# Side-chain replacements in a minibinder against a DUF2795 protein

The target is a DUF2795 domain-containing protein from Actinomycetes, possibly a single domain of it.

Target sequence: MADDVTRTEIADHLAAVFANGAVSRSDLLIAAAGARPEVRQVLEQLPDRRYTELRQVWEDLPAIPIGL

Starting minibinder, 93 residues: SPYVNIDILYIKDGKPELLFLTTYDEEMKQYAPDVEVTPDNIKESLEKLAEKIQPFAVDFAKKLLKKKGLKAKTIIIKLEADGETVEKEVPLN

The two are predicted to dock like this:
Amino acid sequence: MADDVTRTEIADHLAAVFANGAVSRSDLLIAAAGARPEVRQVLEQLPDRRYTELRQVWEDLPAIPIGL
Amino acid sequence: SPYVNIDILYIKDGKPELLFLTTYDEEMKQYAPDVEVTPDNIKESLEKLAEKIQPFAVDFAKKLLKKKGLKAKTIIIKLEADGETVEKEVPLN
Repeated sequence: MADDVTRTEIADHLAAVFANGAVSRSDLLIAAAGARPEVRQVLEQLPDRRYTELRQVWEDLPAIPIGL
Repeated sequence: SPYVNIDILYIKDGKPELLFLTTYDEEMKQYAPDVEVTPDNIKESLEKLAEKIQPFAVDFAKKLLKKKGLKAKTIIIKLEADGETVEKEVPLN
């Protein structure tokens, strides 16, 4: 699928979001507000919990391909 | 299975910089299908894993560096699980 969401694409939107500590799912969605609708839809599937680093997003979305 | 952190770094002006991070999950296991990370031999497992994912890591790093407009001659594959760390420096040529 040419429109598949990848970890590389998600990471581009979330690069700076953890700079000031833990964030919520809402904070991640705000950080990705400029992303494609498909990226936002994937992030909406995240559980509502505390995120302290990007690696935890992959823990909660393990089926998202790496990209490239 | 132990939780494994996978970092890919590149060398910029003699210093390692983070390029990408992920975990050793089902998505990554396709690049190392015959490697199991077991609690009894974590260090040895990480060494095997680094070796097995190296072709993916090299190809992925070349593409990502190009996409970002960055240049590097060397990457570091860094694996961590349960307090054990393995780093493998790999030329991109």

The target's site combines charged helical residues, notably Arg7, Asp12, Arg55 and Glu59, with a C-terminal loop bearing hydrophobic Ile66 and Leu68. The binder meets it mainly with two strands and two helices. All structures and outcomes here are computed, not measured. Each round makes replacements in the parent sequence, the best binder so far.

## The strands and the target's arginines

Round 1 combines Y3F, F20N, T22E and D25E. In silico, affinity declines sharply relative to the parent sequence, and no reliable binding pose emerges. Binder Phe3 lacks the hydroxyl that probably bonded to target Glu59, and binder Asn20 lacks the ring that covered target Arg7 and Ile66. Either loss could contribute.

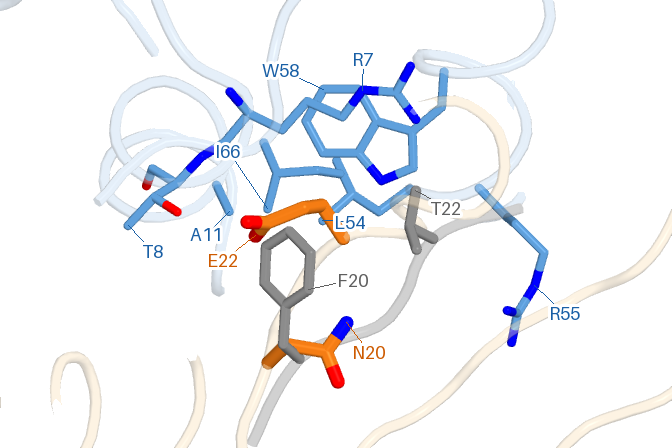
T22E and F20N are overlaid on the parent's pose near target Arg7, Arg55 and Ile66, with old side chains gray, new ones orange and target residues blue. In every panel, a dashed line is a polar contact in that particular model; the text counts only contacts that most of the models share.

Round 2 introduces L21E, T22N and K71T: predicted binding goes up. Binder Glu21 keeps leucine's contacts with target Leu54, Arg55 and Trp58, adding hydrogen bonds to the target backbone and a salt bridge to Arg55. These may outweigh repulsion from nearby target Glu53. Binder Asn22 preserves threonine's hydrogen bonds, while position 71 makes no steady contact. All three replacements are carried forward, their separate effects unresolved.

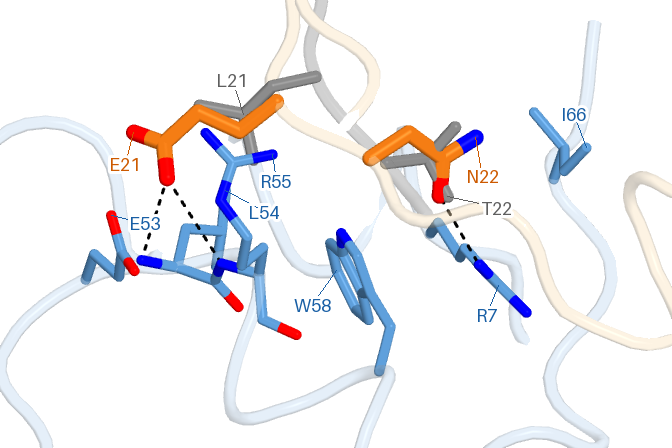
L21E and T22N are shown with target Arg7, Glu53, Leu54 and Arg55.

Round 3 tests E21A, N22W and E27L. Modelled affinity appears far lower than the parent's, and the binder cannot be placed with confidence. Alanine removes the carboxylate paired with target Arg55, and tryptophan may be too bulky to reproduce asparagine's bond to target Arg7.

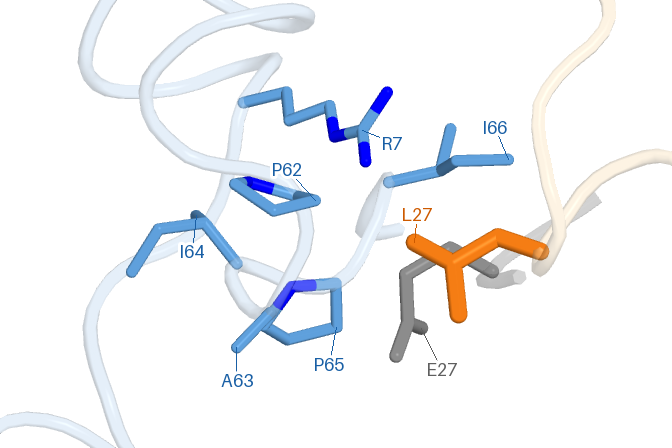
E27L is shown beside target Arg7, Pro65 and Ile66.

In round 4, the complex bearing N5E is predicted to be tighter than the parent's. Binder Asn5, on the first strand, simply rested against target Arg55; glutamate keeps that contact and adds a salt bridge. The attraction apparently outweighs the proximity of target Glu53, and N5E joins the parent sequence.

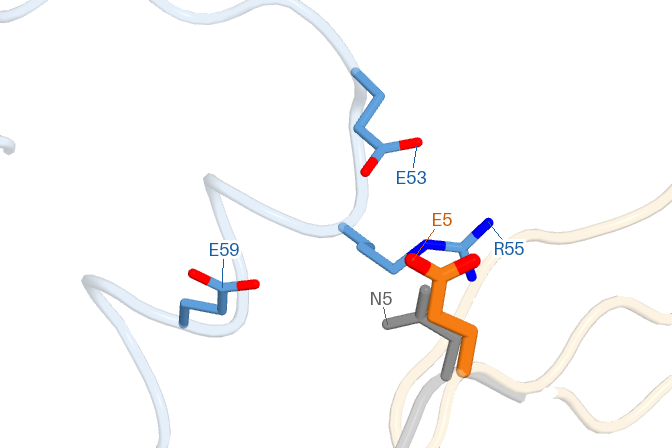
N5E is shown with target Glu53, Arg55 and Glu59.

Round 5 brings I6K, F20W, E21D and N22I. Computed affinity declines steeply. Binder Trp20 reaches further, to target Ala11 and Trp58, but Ile22 gives up the hydrogen bond to target Arg7. Target Arg55 loses its salt bridges to binder positions 5 and 21 and its backbone bond with position 6. Extra packing seemingly cannot repay these polar losses.

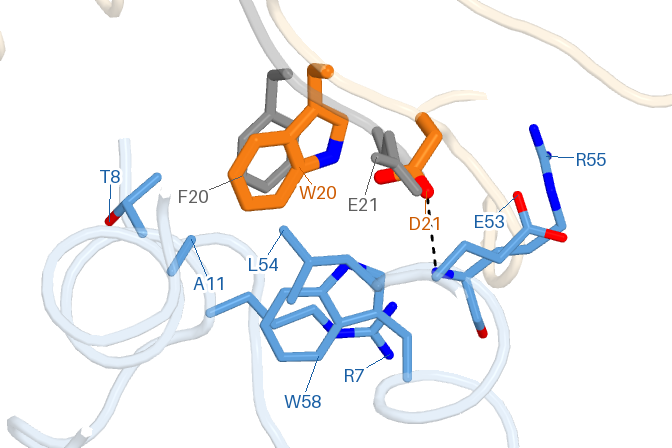
E21D and F20W are shown among target Arg7, Ala11, Arg55 and Trp58.

## The helices and the target's C-terminal loop

Round 6 applies E5S, T23L and E27K: predicted binding goes far down, leaving no dependable pose. Serine cannot form a salt bridge with target Arg55, and lysine on the binder's first helix may repel target Arg7.

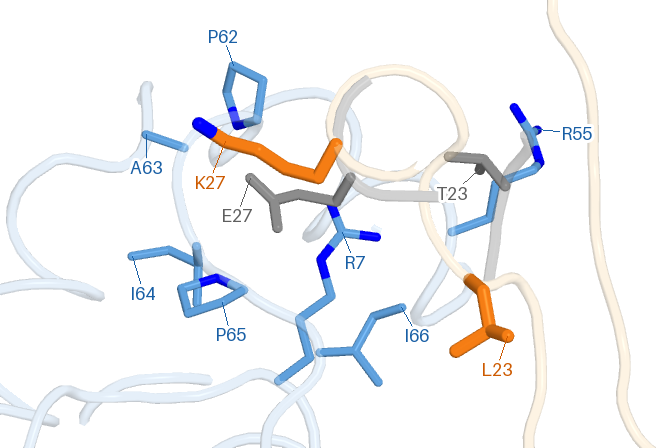
E27K and T23L are shown with target Arg7, Arg55 and Ile66.

Round 7 tests T23V, M28L, Q30K and D82N. Modelled affinity appears higher than the parent's. Binder Val23 and Leu28 lie against target Arg55 and Ile66 respectively, as their predecessors did, while positions 30 and 82 make no lasting contact. Binder Glu27 trades some packing for a hydrogen bond to the backbone of target Ile66. The contacts single out no cause, and all four replacements are kept.

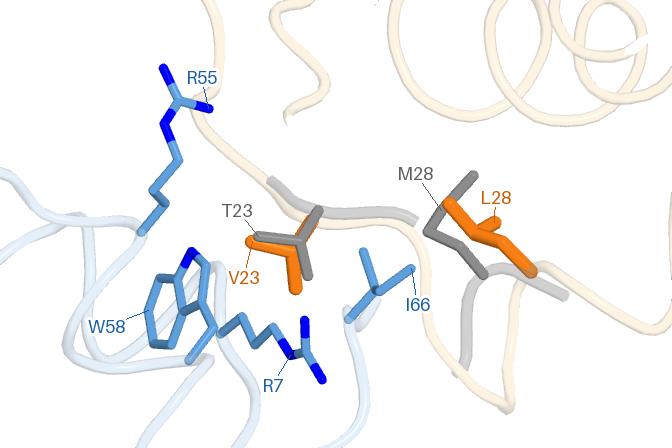
T23V and M28L are shown near target Arg55 and Ile66.

In round 8, the complex bearing E27Q, F56M, F60W and L64E is expected to be much looser, and its geometry is uncertain. Binder Phe56, Phe60 and Leu64, on the second helix, formed a nonpolar surface for target Ile66 and Leu68. Reshaping it and inserting a charge plausibly spoils the fit.

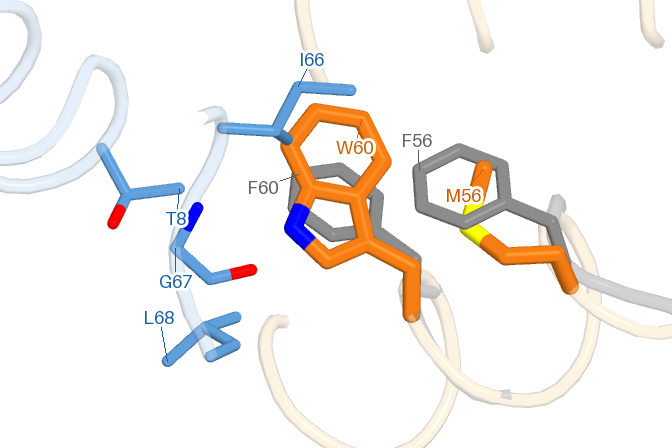
F60W and F56M are overlaid on the parent's pose beside target Thr8, Ile66 and Leu68.

## The acidic rim

Round 9 makes the single replacement Y3A. In silico, affinity is on par with that of the parent sequence, which is retained. Binder Tyr3, in a loop, touched and hydrogen-bonded to target Glu59. Alanine does neither, though binder Val23 now meets that residue, so the tyrosine seems dispensable.

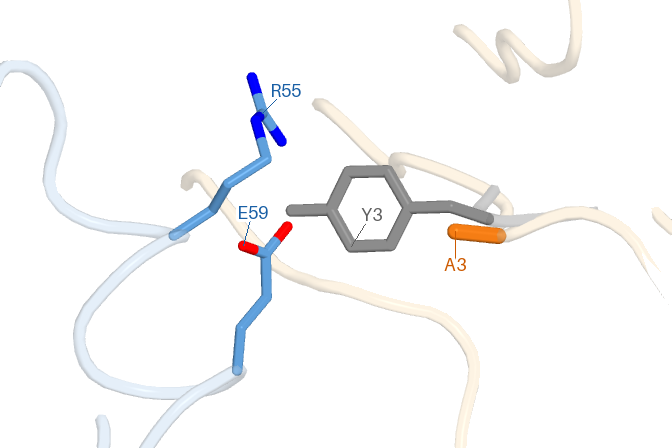
Y3A is shown with target Arg55 and Glu59.

Round 10 introduces Y3W, I6D and E27L: predicted binding drops greatly, with no trustworthy pose. Aspartate may disturb the binder's first strand, whose backbone bonds to target Arg55, and leucine's side chain cannot replace glutamate's hydrogen bond to target Ile66.

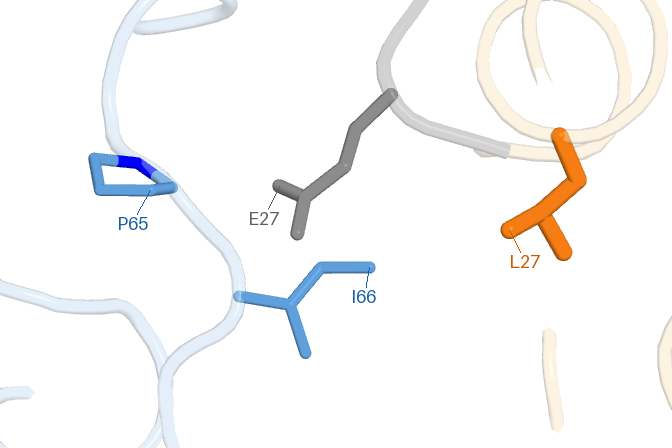
E27L is overlaid on the parent's pose near target Pro65 and Ile66.

Round 11 tests K67A. Modelled affinity appears about the same, and the parent sequence stands. The binder's second helix loses a salt bridge to target Asp12. Ion pairs exposed to water often contribute little, which may apply here.

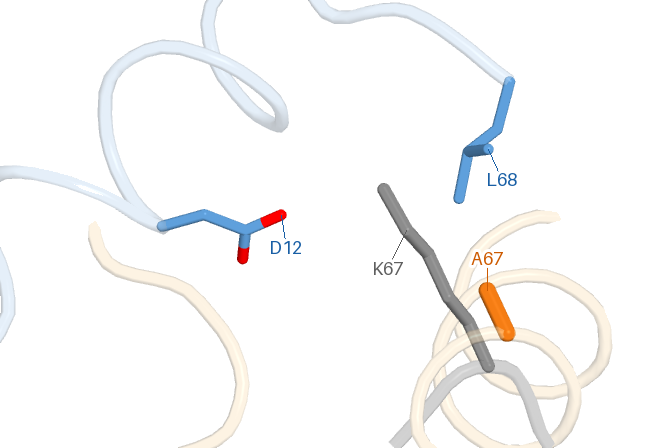
K67A is shown with target Asp12 and Leu68.

## The second strand and its neighbours

In round 12, the complex bearing E21A, Y24G and Q54G is predicted to be far looser and has no well-defined pose. Alanine removes the side chain that bonded to the backbone of target Leu54 and Arg55. Binder Tyr24 and Gln54 had no steady target contact, but glycines there could destabilize the fold.

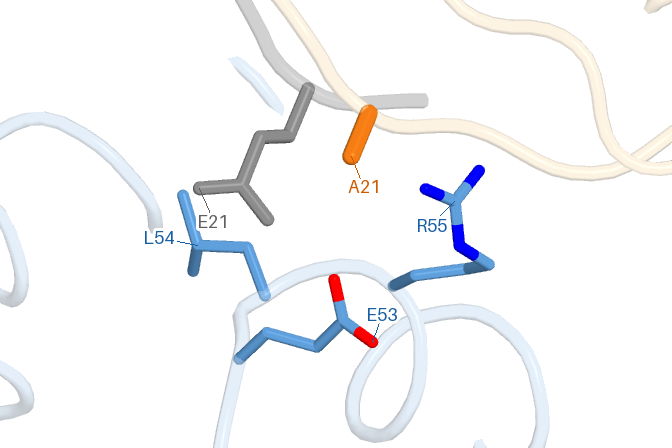
E21A is shown beside target Glu53, Leu54 and Arg55.

Round 13 combines Y3R, E5R and F20K. Computed affinity declines heavily, and no convincing complex forms. Binder positions 5 and 20 now bring positive charge toward target Arg55 and Arg7, probably exchanging a salt bridge and aromatic packing for repulsion.

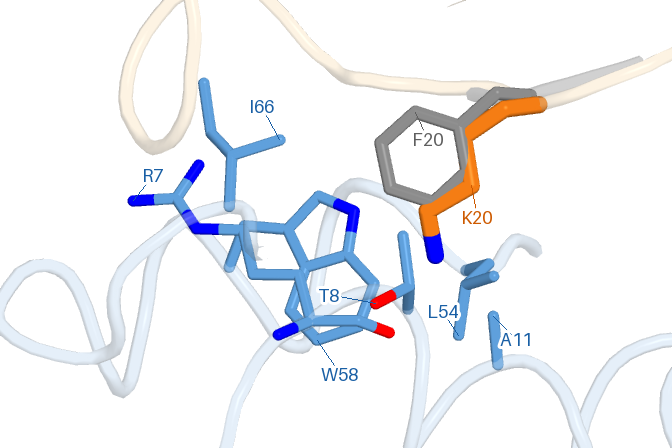
F20K is overlaid on the parent's pose among target Arg7, Thr8 and Ile66.

Round 14 applies E5S, I6A, N22W and E27L: predicted binding goes far down. Backbone bonds to target Arg55 survive, and binder Leu27 lies against target Arg7, Pro65 and Ile66. However, binder position 5 loses its salt bridge, and positions 22 and 27 their side-chain hydrogen bonds. Nonpolar contact again looks like a poor substitute.

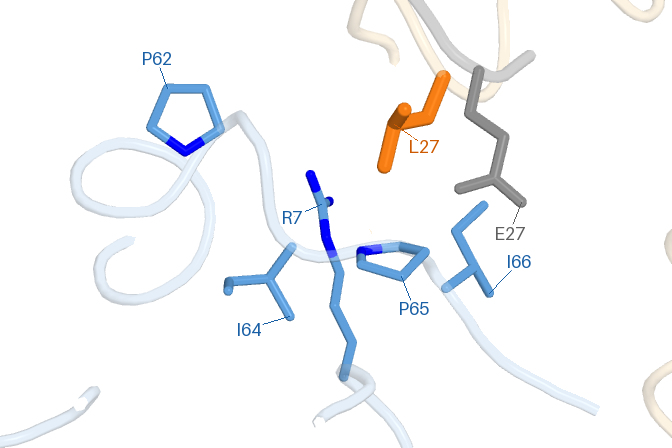
E27L is shown with target Arg7, Pro65 and Ile66.

Round 15 tests E21D alone. Modelled affinity appears essentially unchanged, so the parent sequence keeps glutamate. The shorter acid preserves the bonds to target Leu54, Arg55 and Trp58, and in this parent binder Glu21 no longer has a salt bridge to lose. E21D by itself therefore seems unlikely to explain round 5.

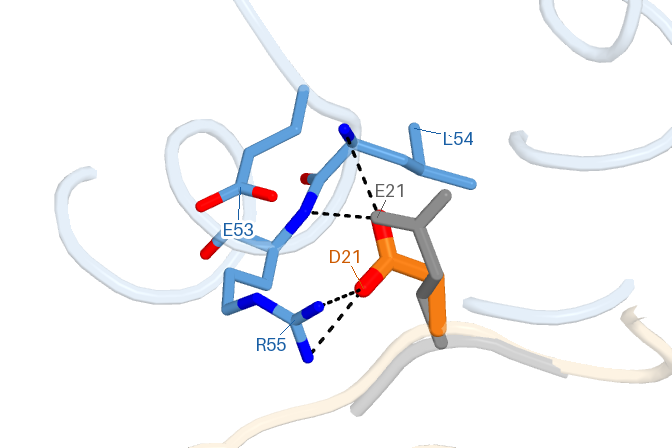
E21D is shown near target Glu53, Leu54 and Arg55.

In round 16, the complex bearing E5S, F20D and L64I is expected to be much looser, with its pose unresolved. Beyond the lost charge pair with target Arg55, a small acid replaces the ring that spanned target Arg7, Thr8 and Ile66, where shedding its water may be costly.

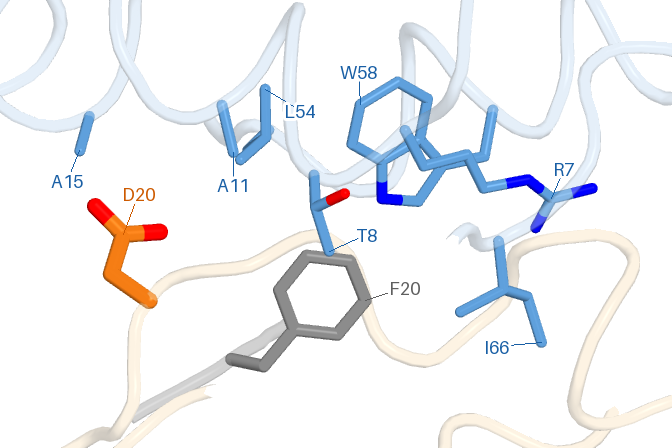
F20D is overlaid on the parent's pose beside target Arg7, Thr8 and Ile66.

## The second helix alongside the strands

Round 17 brings D7E, F56N and L64N. In silico, affinity declines sharply, and the binder's placement is unreliable. The asparagines likely offer poor surfaces for target Ile66 and Leu68, while lengthening binder Asp7 may misalign its salt bridge to target Arg55.

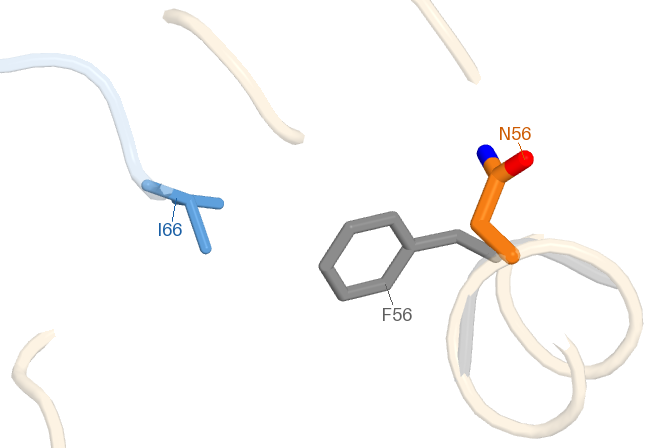
F56N is overlaid on the parent's pose next to target Ile66.

Round 18 introduces E21L, N22H and K63I: predicted binding falls steeply, without a credible pose. The replaced side chains all made hydrogen bonds, including one from binder Lys63 to the backbone of target Leu68. Binder Leu21 was compatible with a pose in the starting design, so the losses may be cumulative.

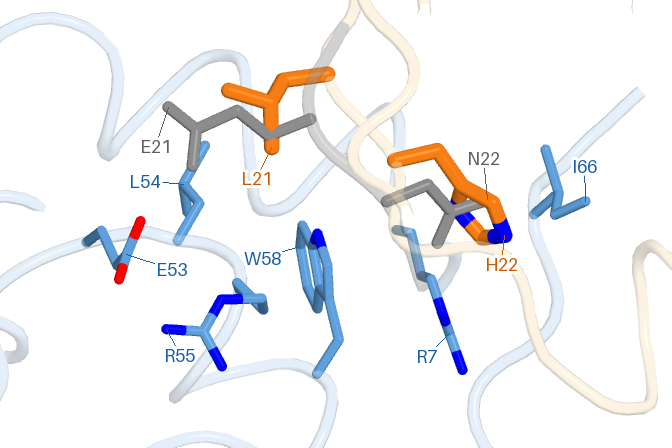
E21L and N22H are shown with target Arg7, Leu54 and Arg55.

Round 19 tests E5Q, F60L and K68E. Modelled affinity appears lower than the parent's. Binder Gln5 touches target Arg55 without a salt bridge, and binder Leu60 reaches target Leu68 but no longer Thr8 or Ile66. Binder Glu68 also brings a like charge near target Asp12. Each change could contribute.

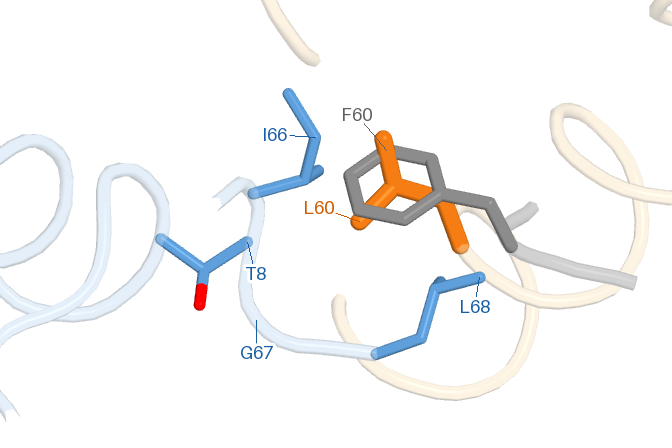
F60L is shown among target Thr8, Ile66 and Leu68.

## The interface as a whole

The best design is the parent sequence established in round 7, carrying N5E, L21E, T22N, T23V, M28L, Q30K, K71T and D82N. It is predicted to bind far better than the starting design, through a confidently modelled interface.

Final sequence: SPYVEIDILYIKDGKPELLFENVYDEELKKYAPDVEVTPDNIKESLEKLAEKIQPFAVDFAKKLLKKKGLTAKTIIIKLEANGETVEKEVPLN

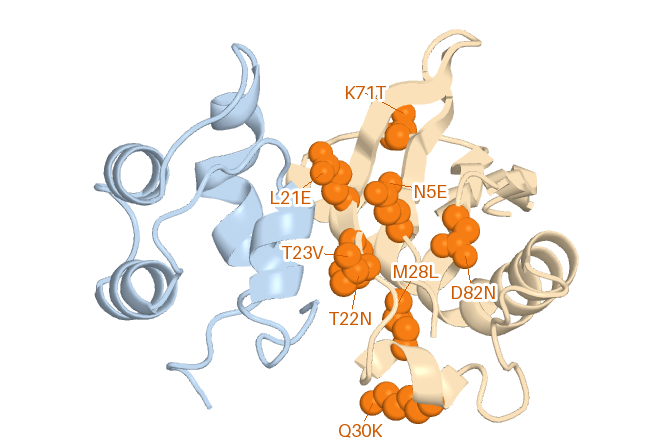
The final complex is shown with the target pale blue, the binder pale orange and side chains that differ from the start as orange spheres.

The predictions favor acidic side chains around target Arg55, at binder positions 5, 7 and 21. The evidence is clearest for Glu5, and either acid serves at 21. Toward target Arg7, they favor binder Phe20 and a compact hydrogen-bonding residue at 22. Target Ile66 and Leu68 appear best served by nonpolar binder residues at 28, 56, 60 and 64, with binder Glu27 and Lys63 bonding to their backbone. Binder Tyr3 and Lys67 are individually dispensable.

Although mostly inferred from combined replacements, the features the predictions disfavor are positive charge facing the target's arginines, polar residues in the nonpolar patch, and bulky or hydrophobic replacements for side chains that hydrogen-bond at the centre of the site.